The target was the Coenzyme Q-binding protein COQ10 START domain-containing protein from Ascidiaceihabitans.

Target sequence: MPRTVTLTHDYPAPARPVWDIATDIDSYKEAMGKLIVFDGLPSGTISEGQTLDVRVSLFGIMPWQDYSMTVETCDHTAMTFQSDEKGAGIKSWRHHLSVIDTPTGSRLIDSVEIDAGALTFFFAWWAGIVYRARHKPRLRMLARGGWSDSPA

Starting minibinder sequence: EDEDEDLSDEEIGKLLVEEFEDLFAGAENVSDEQIDDYFSDLDDEDIENKKKFRKIMPLVQKFLAERKKKK

The predicted pose of the binder on its target:
């Protein structure tokens, strides 16, 4: 019944800068773009055991829904975290993120297990869109920090 | 009953309204132009995903309207 989606994205930066922007809450909000808008997120870096009770809106124009995110594990040295999320009608959204160094930069890995009942595959499909949509904003953030692979 | 992988767009739209109405209640005012803007950070391989989303939204709008008539 739950469905797992795994996505990978490559970056020209080392793993550490990528991890930093993925775990800085303001940078996380910037990466979400226009697809999902959050209300009630604090500033700062996520930490193990943190619970975030927030509201979400699709596109910022649909009704706001309660959403809860608990950071079950977060290892800033190993650059891995896992969160357990629920709300907005979703039964569970278990998200694992890791960043590793590669010979040409780094790789960010998103793995998510979703249970949305009869719509589990729809929301798994949606999750793919959401996670893919973060790639370009993160490339722009890294370029601002001096991490660009392209001469142009 | 496990129908999670073979739902038609119409079935998805119906279920979204039945089970996620509060999340999608504003969908009646979403245009194709707005959807294009929301998807602007996705690349070419998500063009088909954008097209699917554009097909589902009118169905959500239809079923939301039908639900309002039933009072």
């Amino acid at each position: 019944m739950p469905r797992t989606v795994t996505l990978t994205h490559d970056y020209p930066a080392p793993a550490r800068p990528v991890w930093d922007i993925a775990t800085d809450i303001d940078s996380y909000k910037e990466a979400m773009g226009k697809l999902i808008v959050f209300d009630g997120l604090p500033s700062g870096t996520i930490s193990e055991g943190q619970t975030l009770d927030v509201r979400v809106s699709l596109f910022g124009i649909m009704p706001w829904q309660d959403y809860s995110m608990t950071v079950e594990t977060c290892d800033h040295t190993a650059m891995t975290f896992q969160s357990d999320e629920k709300g907005a009608g979703i039964k569970s959204w278990r998200h694992h993120l890791s960043v590793i160094d590669t010979p040409t930069g780094s790789r960010l890995i998103d793995s998510v297990e979703i249970d949305a009942g009869a719509l589990t595959f729809f929301f798994a499909w949606w999750a793919g869109i959401v996670y893919r949509a973060r790639h370009k904003p993160r490339l722009r953030m890294l370029a601002r920090g001096g991490w660009s692979d392209s001469p142009a | 009953e496990d129908e999670d992988e073979d739902l038609s767009d119409e079935e998805i739209g119906k279920l979204l309204v039945e089970e996620f109405e509060d999340l999608f209640a504003g969908a009646e005012n979403v245009s194709d132009e707005q959807i294009d803007d929301y998807f602007s950070d996705l690349d070419d391989e998500d063009i088909e995903n954008k097209k699917k989303f554009r097909k589902i939204m009118p169905l959500v709008q239809k079923f939301l309207a039908e639900r309002k008539k039933k009072k």

All structures and changes in binding described here were predicted computationally, and none was measured experimentally.

## Variant 1: p.Leu7Tyr and p.Asp37Tyr

Introducing p.Leu7Tyr and p.Asp37Tyr into the starting binder raised computed binding. Loop residue Leu7 had only grazed target Ala118, whereas tyrosine lay against target Phe121. In helix 3, Tyr37 still touched target Lys34 but could not retain the aspartate's salt bridge, which binder Asp41 took over. The new aromatic pairing may have helped, although neither mutation was tested alone. This variant became the parent sequence.

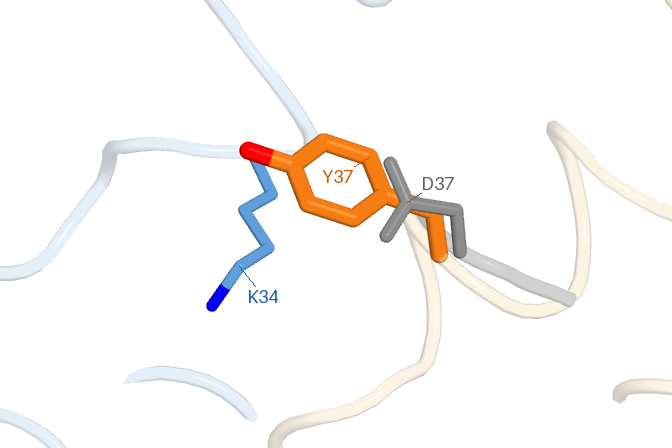
The p.Asp37Tyr mutation beside target Lys34, with the old side chain in gray, the new one in orange and the target in blue. Here and below, any dashes link polar atoms that lie close in one sampled model; the text goes by what most predictions agree on, which may be fewer bonds.

## Variant 2: p.Leu42Met

With p.Leu42Met, computed binding went down, and the mutation was not kept. Methionine reached the same target residues from this loop position as leucine had: Ile129, Arg132 and Ala133. Several contacts elsewhere were lost, including that of binder Phe53 with target Trp126. Branched leucine may have seated the loop better than the more flexible methionine.

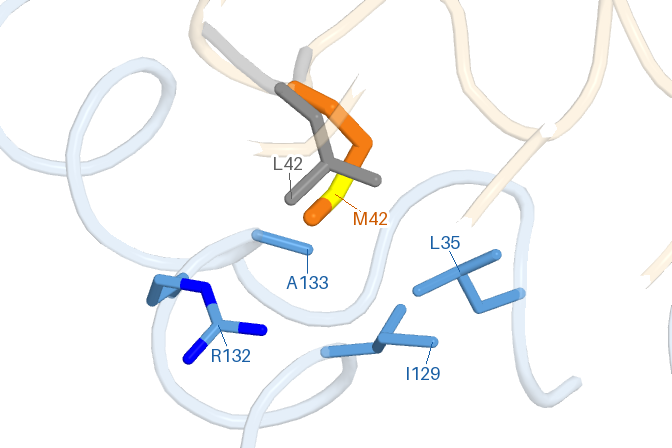
The p.Leu42Met mutation with target Leu35, Ile129, Arg132 and Ala133.

## Variant 3: p.Leu23Ile

The p.Leu23Ile mutation in helix 2 lowered computed binding and was discarded. Leucine had rested against target Leu58 and Phe123, while isoleucine met Gln65 and Ala88 instead. Because these isomers are similarly hydrophobic, shape probably mattered: branching nearer the backbone appeared to direct the side chain away from its large nonpolar partners.

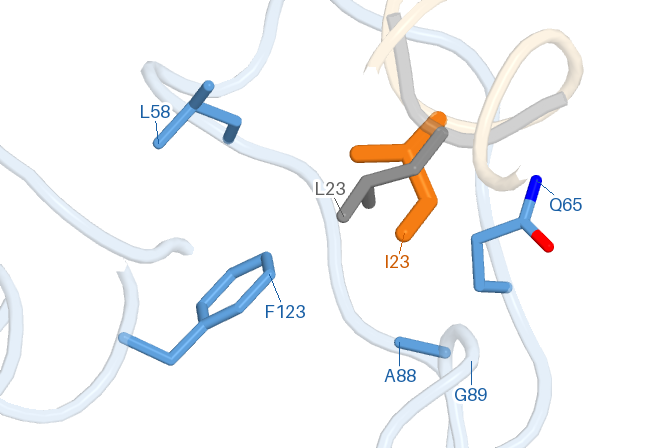
The p.Leu23Ile mutation among target Leu58, Gln65, Ala88 and Phe123.

## Variant 4: p.Phe24Asn

After p.Phe24Asn, computed binding fell sharply, so the parent sequence was retained. The phenylalanine in helix 2 had contacted target Leu58, but asparagine only brushed target Met62. Binder Leu16 and Phe20 also lost hydrophobic contacts. A small polar amide was presumably a poor cover for this nonpolar surface.

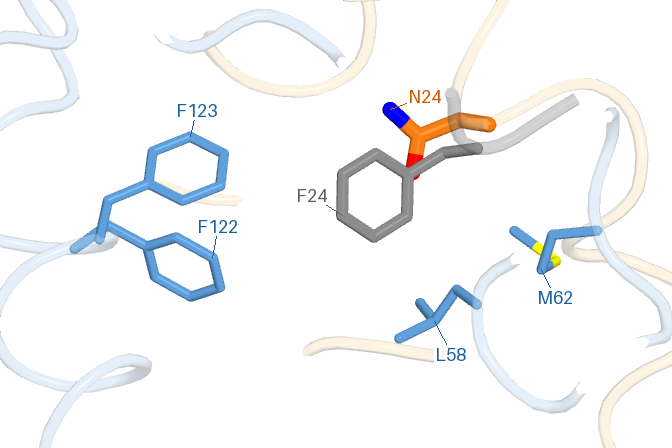
The p.Phe24Asn site with target Leu58, Met62, Phe122 and Phe123.

## Variant 5: p.Lys52Arg

The p.Lys52Arg mutation in helix 4 left computed binding essentially unchanged and was not adopted. Both side chains lay against target Trp125. Each is long and positively charged, which may have made them interchangeable beside the indole ring.

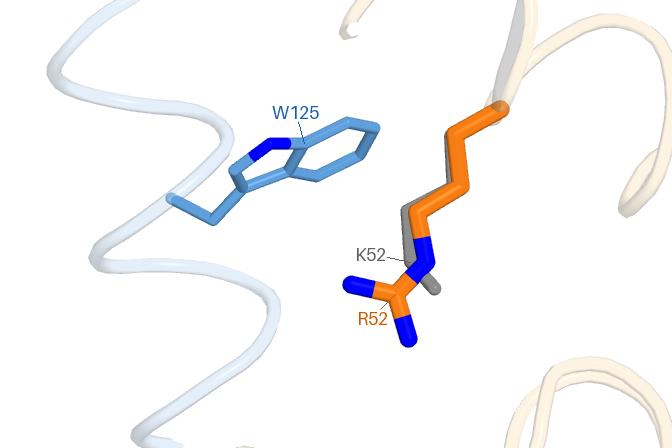
The p.Lys52Arg mutation next to target Trp125.

## Variant 6: p.Leu23Pro and p.Lys52Gly

Combining p.Leu23Pro with p.Lys52Gly drove computed binding far down, and both were discarded. Pro23 contacted target Ala88 in place of Leu58 and Phe123, while Gly52 scarcely reached target Trp125. Proline lacks the backbone NH used in helical hydrogen bonds, and glycine is unusually flexible, so either could also have destabilized its helix. Their separate effects were not resolved.

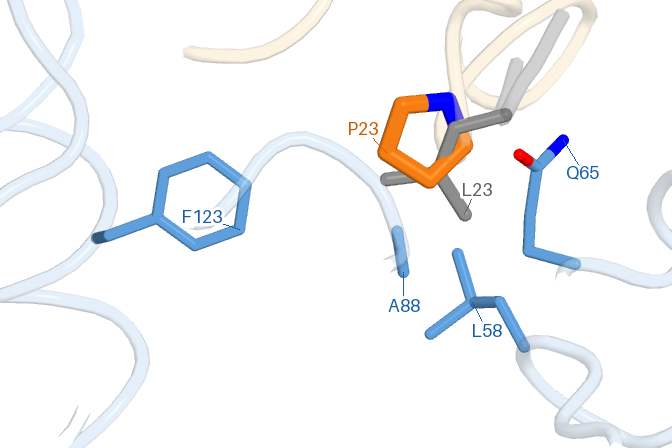
The p.Leu23Pro mutation with target Leu58, Gln65, Ala88 and Phe123.

## Variant 7: p.Ile12Leu and p.Asn49Glu

The pair p.Ile12Leu and p.Asn49Glu caused a large drop in computed binding and was not carried forward. In helix 2, Leu12 kept the contact with target Phe122 but lost Phe121. In helix 4, Glu49 stayed against target Trp125 and Ile129, exchanging the asparagine's hydrogen bond to Trp125 for a salt bridge with target Arg132. The added charge pair evidently did not compensate, though either mutation could have caused the decline.

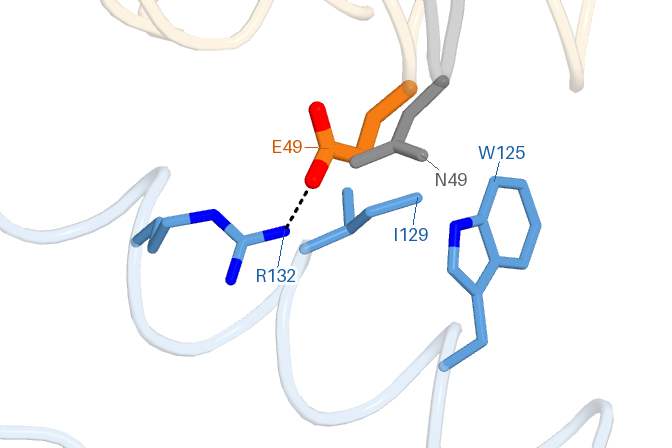
The p.Asn49Glu mutation beside target Trp125, Ile129 and Arg132.

## Variant 8: p.Asp46Arg

When p.Asp46Arg reversed a loop charge, computed binding went down steeply, and the parent sequence stood. Aspartate had formed a salt bridge with target Arg132. The new arginine remained against that residue, so attraction was probably replaced by repulsion between neighboring positive charges.

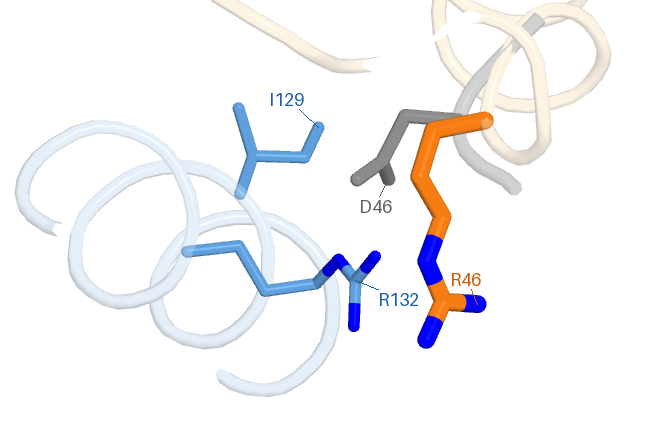
The p.Asp46Arg mutation with target Ile129 and Arg132.

## Variant 9: p.Asp46Trp

At the same position, p.Asp46Trp reduced computed binding and was set aside. Tryptophan lay against target Arg132 but could not supply the salt bridge. The decline was smaller than with arginine, consistent with a site that preferred a negative charge to a neutral ring and tolerated a positive charge least.

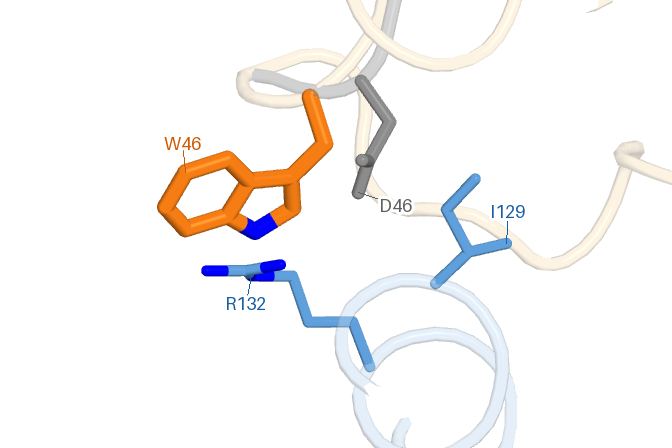
The p.Asp46Trp mutation with target Ile129 and Arg132.

## Variant 10: p.Asp22Trp and p.Phe24Asp

Together, p.Asp22Trp and p.Phe24Asp greatly lowered computed binding, and neither was kept. Asp22 had only skimmed target Pro63 and Gln65, whereas tryptophan engaged both along with Met62. Asp24, however, lost the contact with target Leu58 and found no stable partner. The result resembled that of p.Phe24Asn, suggesting that removing the ring was costly, although Trp22 may also have contributed.

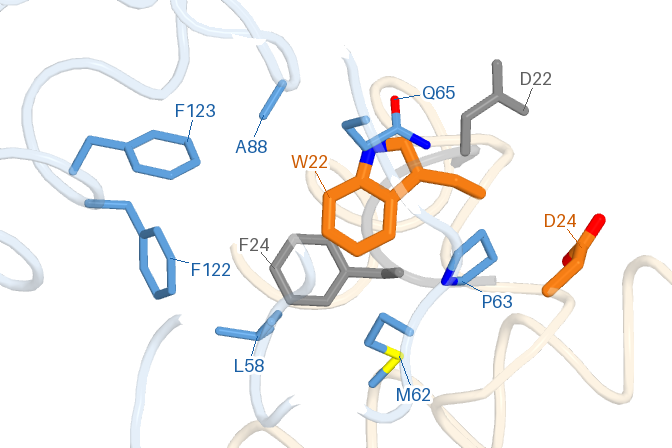
The p.Asp22Trp and p.Phe24Asp mutations with target residues including Leu58, Met62, Pro63 and Gln65.

## Variant 11: p.Glu19Trp and p.Phe24Ile

With p.Glu19Trp and p.Phe24Ile, computed binding declined, leaving the parent sequence in place. Glu19 had been marginally in contact with target Leu119, and tryptophan formed no lasting interaction. Ile24 met target Met62 instead of Leu58. The loss was milder than in variants with a polar residue at binder position 24, perhaps because isoleucine preserved some hydrophobic contact, but the paired mutation limited that comparison.

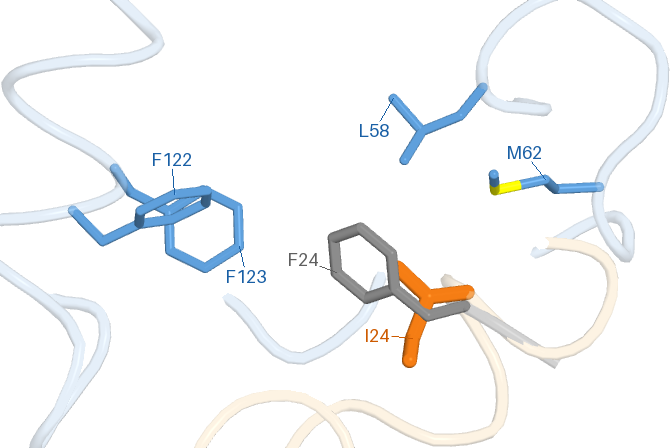
The p.Phe24Ile site with target Leu58, Met62, Phe122 and Phe123.

## Variant 12: p.Phe53Trp

Enlarging a ring in helix 4 through p.Phe53Trp sent computed binding down, and the variant was dropped. Tryptophan retained target Trp125 and Trp126 as partners but exchanged Phe59 for Phe122. Although other contacts formed, binder Leu23 separated from target Leu58 and Phe123. The extra bulk may have disturbed the seating of helix 2.

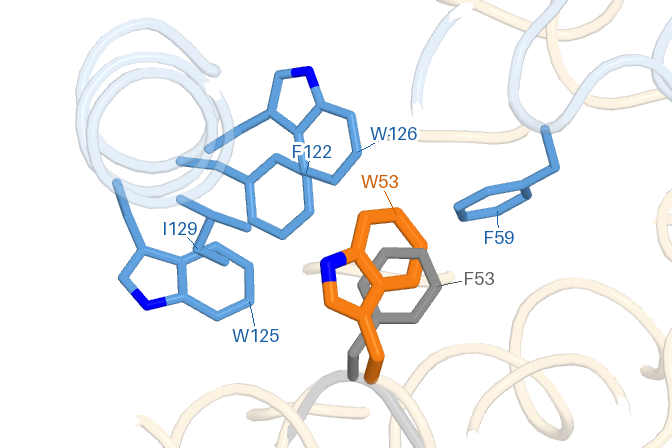
The p.Phe53Trp mutation among target Phe59, Phe122, Trp125 and Trp126.

## Variant 13: p.Leu42Pro

The p.Leu42Pro mutation produced a steep fall in computed binding and was rejected. Proline maintained none of leucine's contacts with target Ile129, Arg132 and Ala133. Adjacent binder Asp41 lost its salt bridge to target Lys34 and engaged Lys136, suggesting that proline's constrained backbone had rearranged the loop.

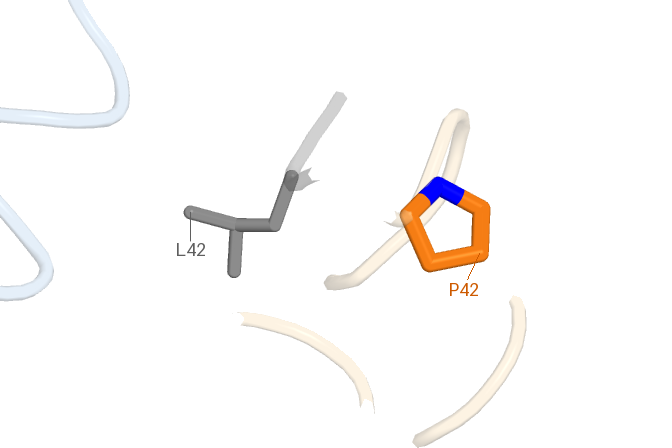
The p.Leu42Pro site, with the old binder laid onto the new pose and no target residue close enough to be drawn.

## Variant 14: p.Asp4Ala

Following p.Asp4Ala in helix 1, computed binding stayed about level, and the parent sequence was retained. Aspartate had touched target Phe121, whereas alanine had no persistent partner. The contact between a carboxylate side chain and a nonpolar ring had apparently contributed little.

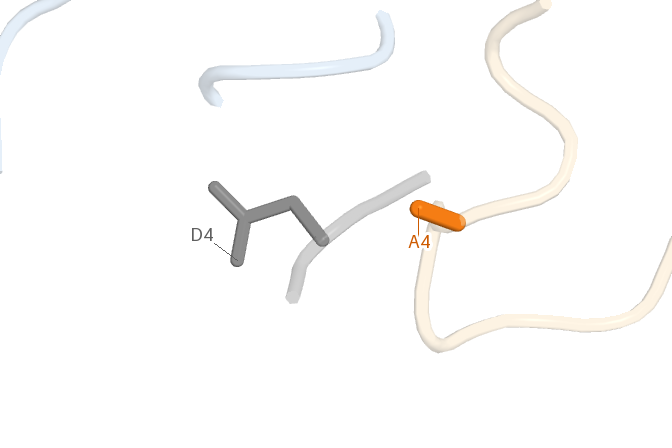
The p.Asp4Ala site, with the old binder superimposed on the new pose and no target residue near enough to be shown.

## Variant 15: p.Asp22Tyr

On introducing p.Asp22Tyr, computed binding went down, so the mutation was not kept. Unlike the loosely engaged aspartate, tyrosine rested on target Gln65 and hydrogen-bonded to the backbone of target Gly89. However, binder Leu16, Phe20 and Leu23 lost their respective contacts with target Phe123, Ile90 and Leu58. The local gain seemed to come at the expense of hydrophobic packing along helix 2.

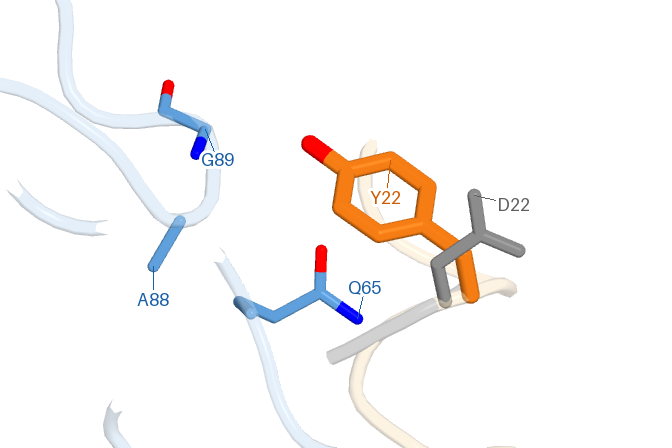
The p.Asp22Tyr mutation beside target Gln65, Ala88 and Gly89.

## Variant 16: p.Ile12Val and p.Phe20Leu

Shortening side chains with p.Ile12Val and p.Phe20Leu made little difference to computed binding, and neither mutation was adopted. Val12 kept target Phe121 but lost Phe122, while Leu20 kept target Leu119 and Phe123 but lost Gly89 and Ile90. Both residues remained hydrophobic, and new contacts from binder Leu15 to target Ala118 and Phe121 may have offset the losses.

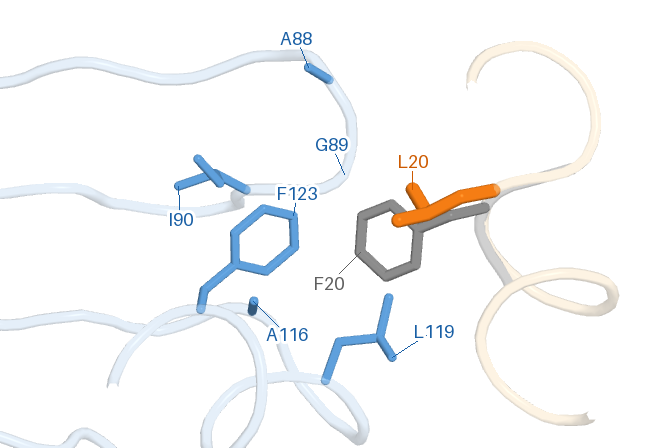
The p.Phe20Leu mutation with target residues including Gly89, Ile90, Leu119 and Phe123.

## Variant 17: p.Asp4Ile

With p.Asp4Ile, computed binding went up, and this variant became the parent sequence. Isoleucine preserved the contact with target Phe121 and also reached Trp125. Binder Glu3 and Leu15 joined it against Phe121, and Glu3 formed a salt bridge with target Arg3. Since alanine had made no appreciable difference, the gain probably required a hydrophobic side chain large enough to reach the rings, beyond simple removal of the charge.

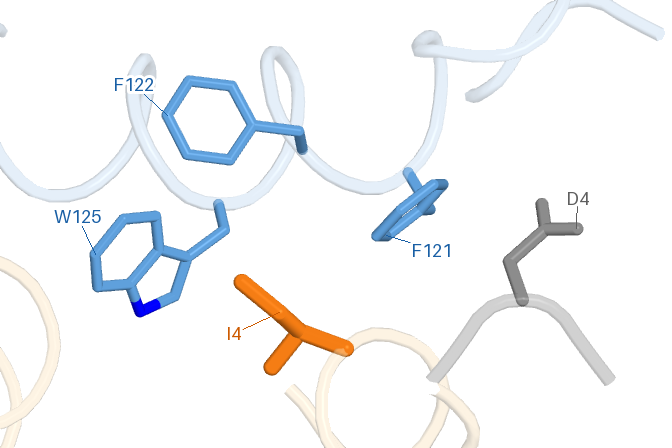
The p.Asp4Ile mutation with target Phe121, Phe122 and Trp125, with the old binder laid onto the new pose.

## Variant 18: p.Asn29Lys

The loop mutation p.Asn29Lys left computed binding near that of the new parent sequence and was not retained. Asparagine and lysine each made only glancing contact with target Ile61, so the added charge apparently had little to interact with.

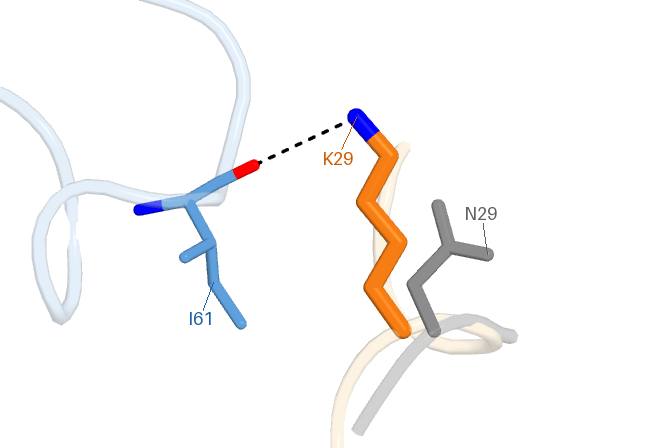
The p.Asn29Lys mutation near target Ile61.

## Variant 19: p.Phe39Leu

In helix 3, p.Phe39Leu brought computed binding down sharply and was discarded. Phenylalanine had spanned target Leu35 and Ile129, whereas leucine held neither. In the following loop, binder Asp41 lost its salt bridge to target Arg140, and binder Leu42 parted from target Arg132. The ring's reach may therefore have helped position the loop as well as cover a nonpolar patch.

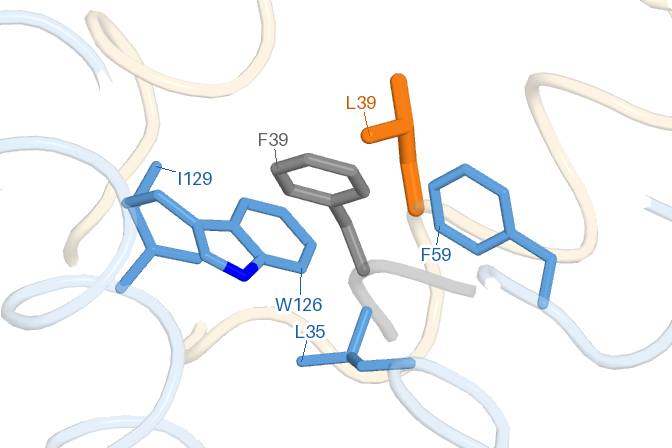
The p.Phe39Leu mutation with target Leu35, Phe59, Trp126 and Ile129.

## Final design and target preferences

The best design was variant 17, which carried p.Asp4Ile, p.Leu7Tyr and p.Asp37Tyr. Its computed binding was far above that of the starting binder, and its interface was predicted with confidence.

Final sequence: EDEIEDYSDEEIGKLLVEEFEDLFAGAENVSDEQIDYYFSDLDDEDIENKKKFRKIMPLVQKFLAERKKKK

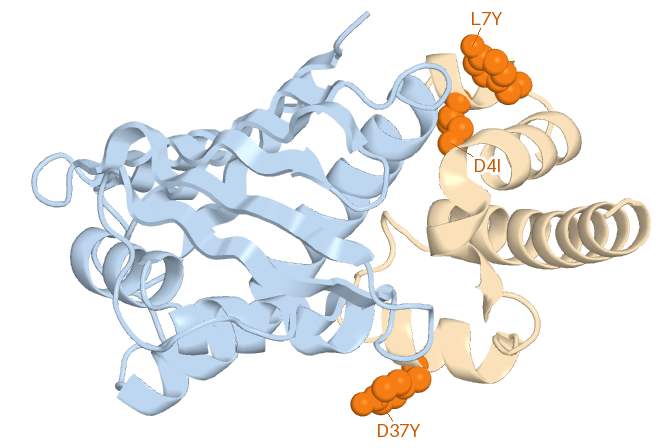
The final complex, with the target in pale blue, the binder in pale orange and side chains that differ from the start as orange spheres.

The predictions favored a binder that covered the target's aromatic helix with well-fitted nonpolar side chains. A sizeable hydrophobic residue at binder position 4 reached target Phe121 and Trp125, supported by binder Tyr7, whose individual contribution remained unknown. The interface appeared to rest on binder Leu23 and Phe24 against target Leu58, binder Phe39 and Leu42 around target Ile129, and binder Phe53 among target Phe59, Trp125 and Trp126. Leucine was preferred at 23 and 42 and phenylalanine at 24, 39 and 53, even over other hydrophobic residues. Binder positions 29 and 52 each tolerated a basic replacement, and 12 and 20 jointly accepted smaller nonpolar residues.

Beside this surface, the predictions favored acidic binder residues facing the target's basic ones, most clearly Asp46 opposite target Arg132, with binder Asp41 also bridging to target Lys34 and Arg140. They disfavored a positive charge at binder position 46, polar residues at 24, bulky rings at 22, proline at interface leucines, and new contacts gained at the cost of the existing hydrophobic fit.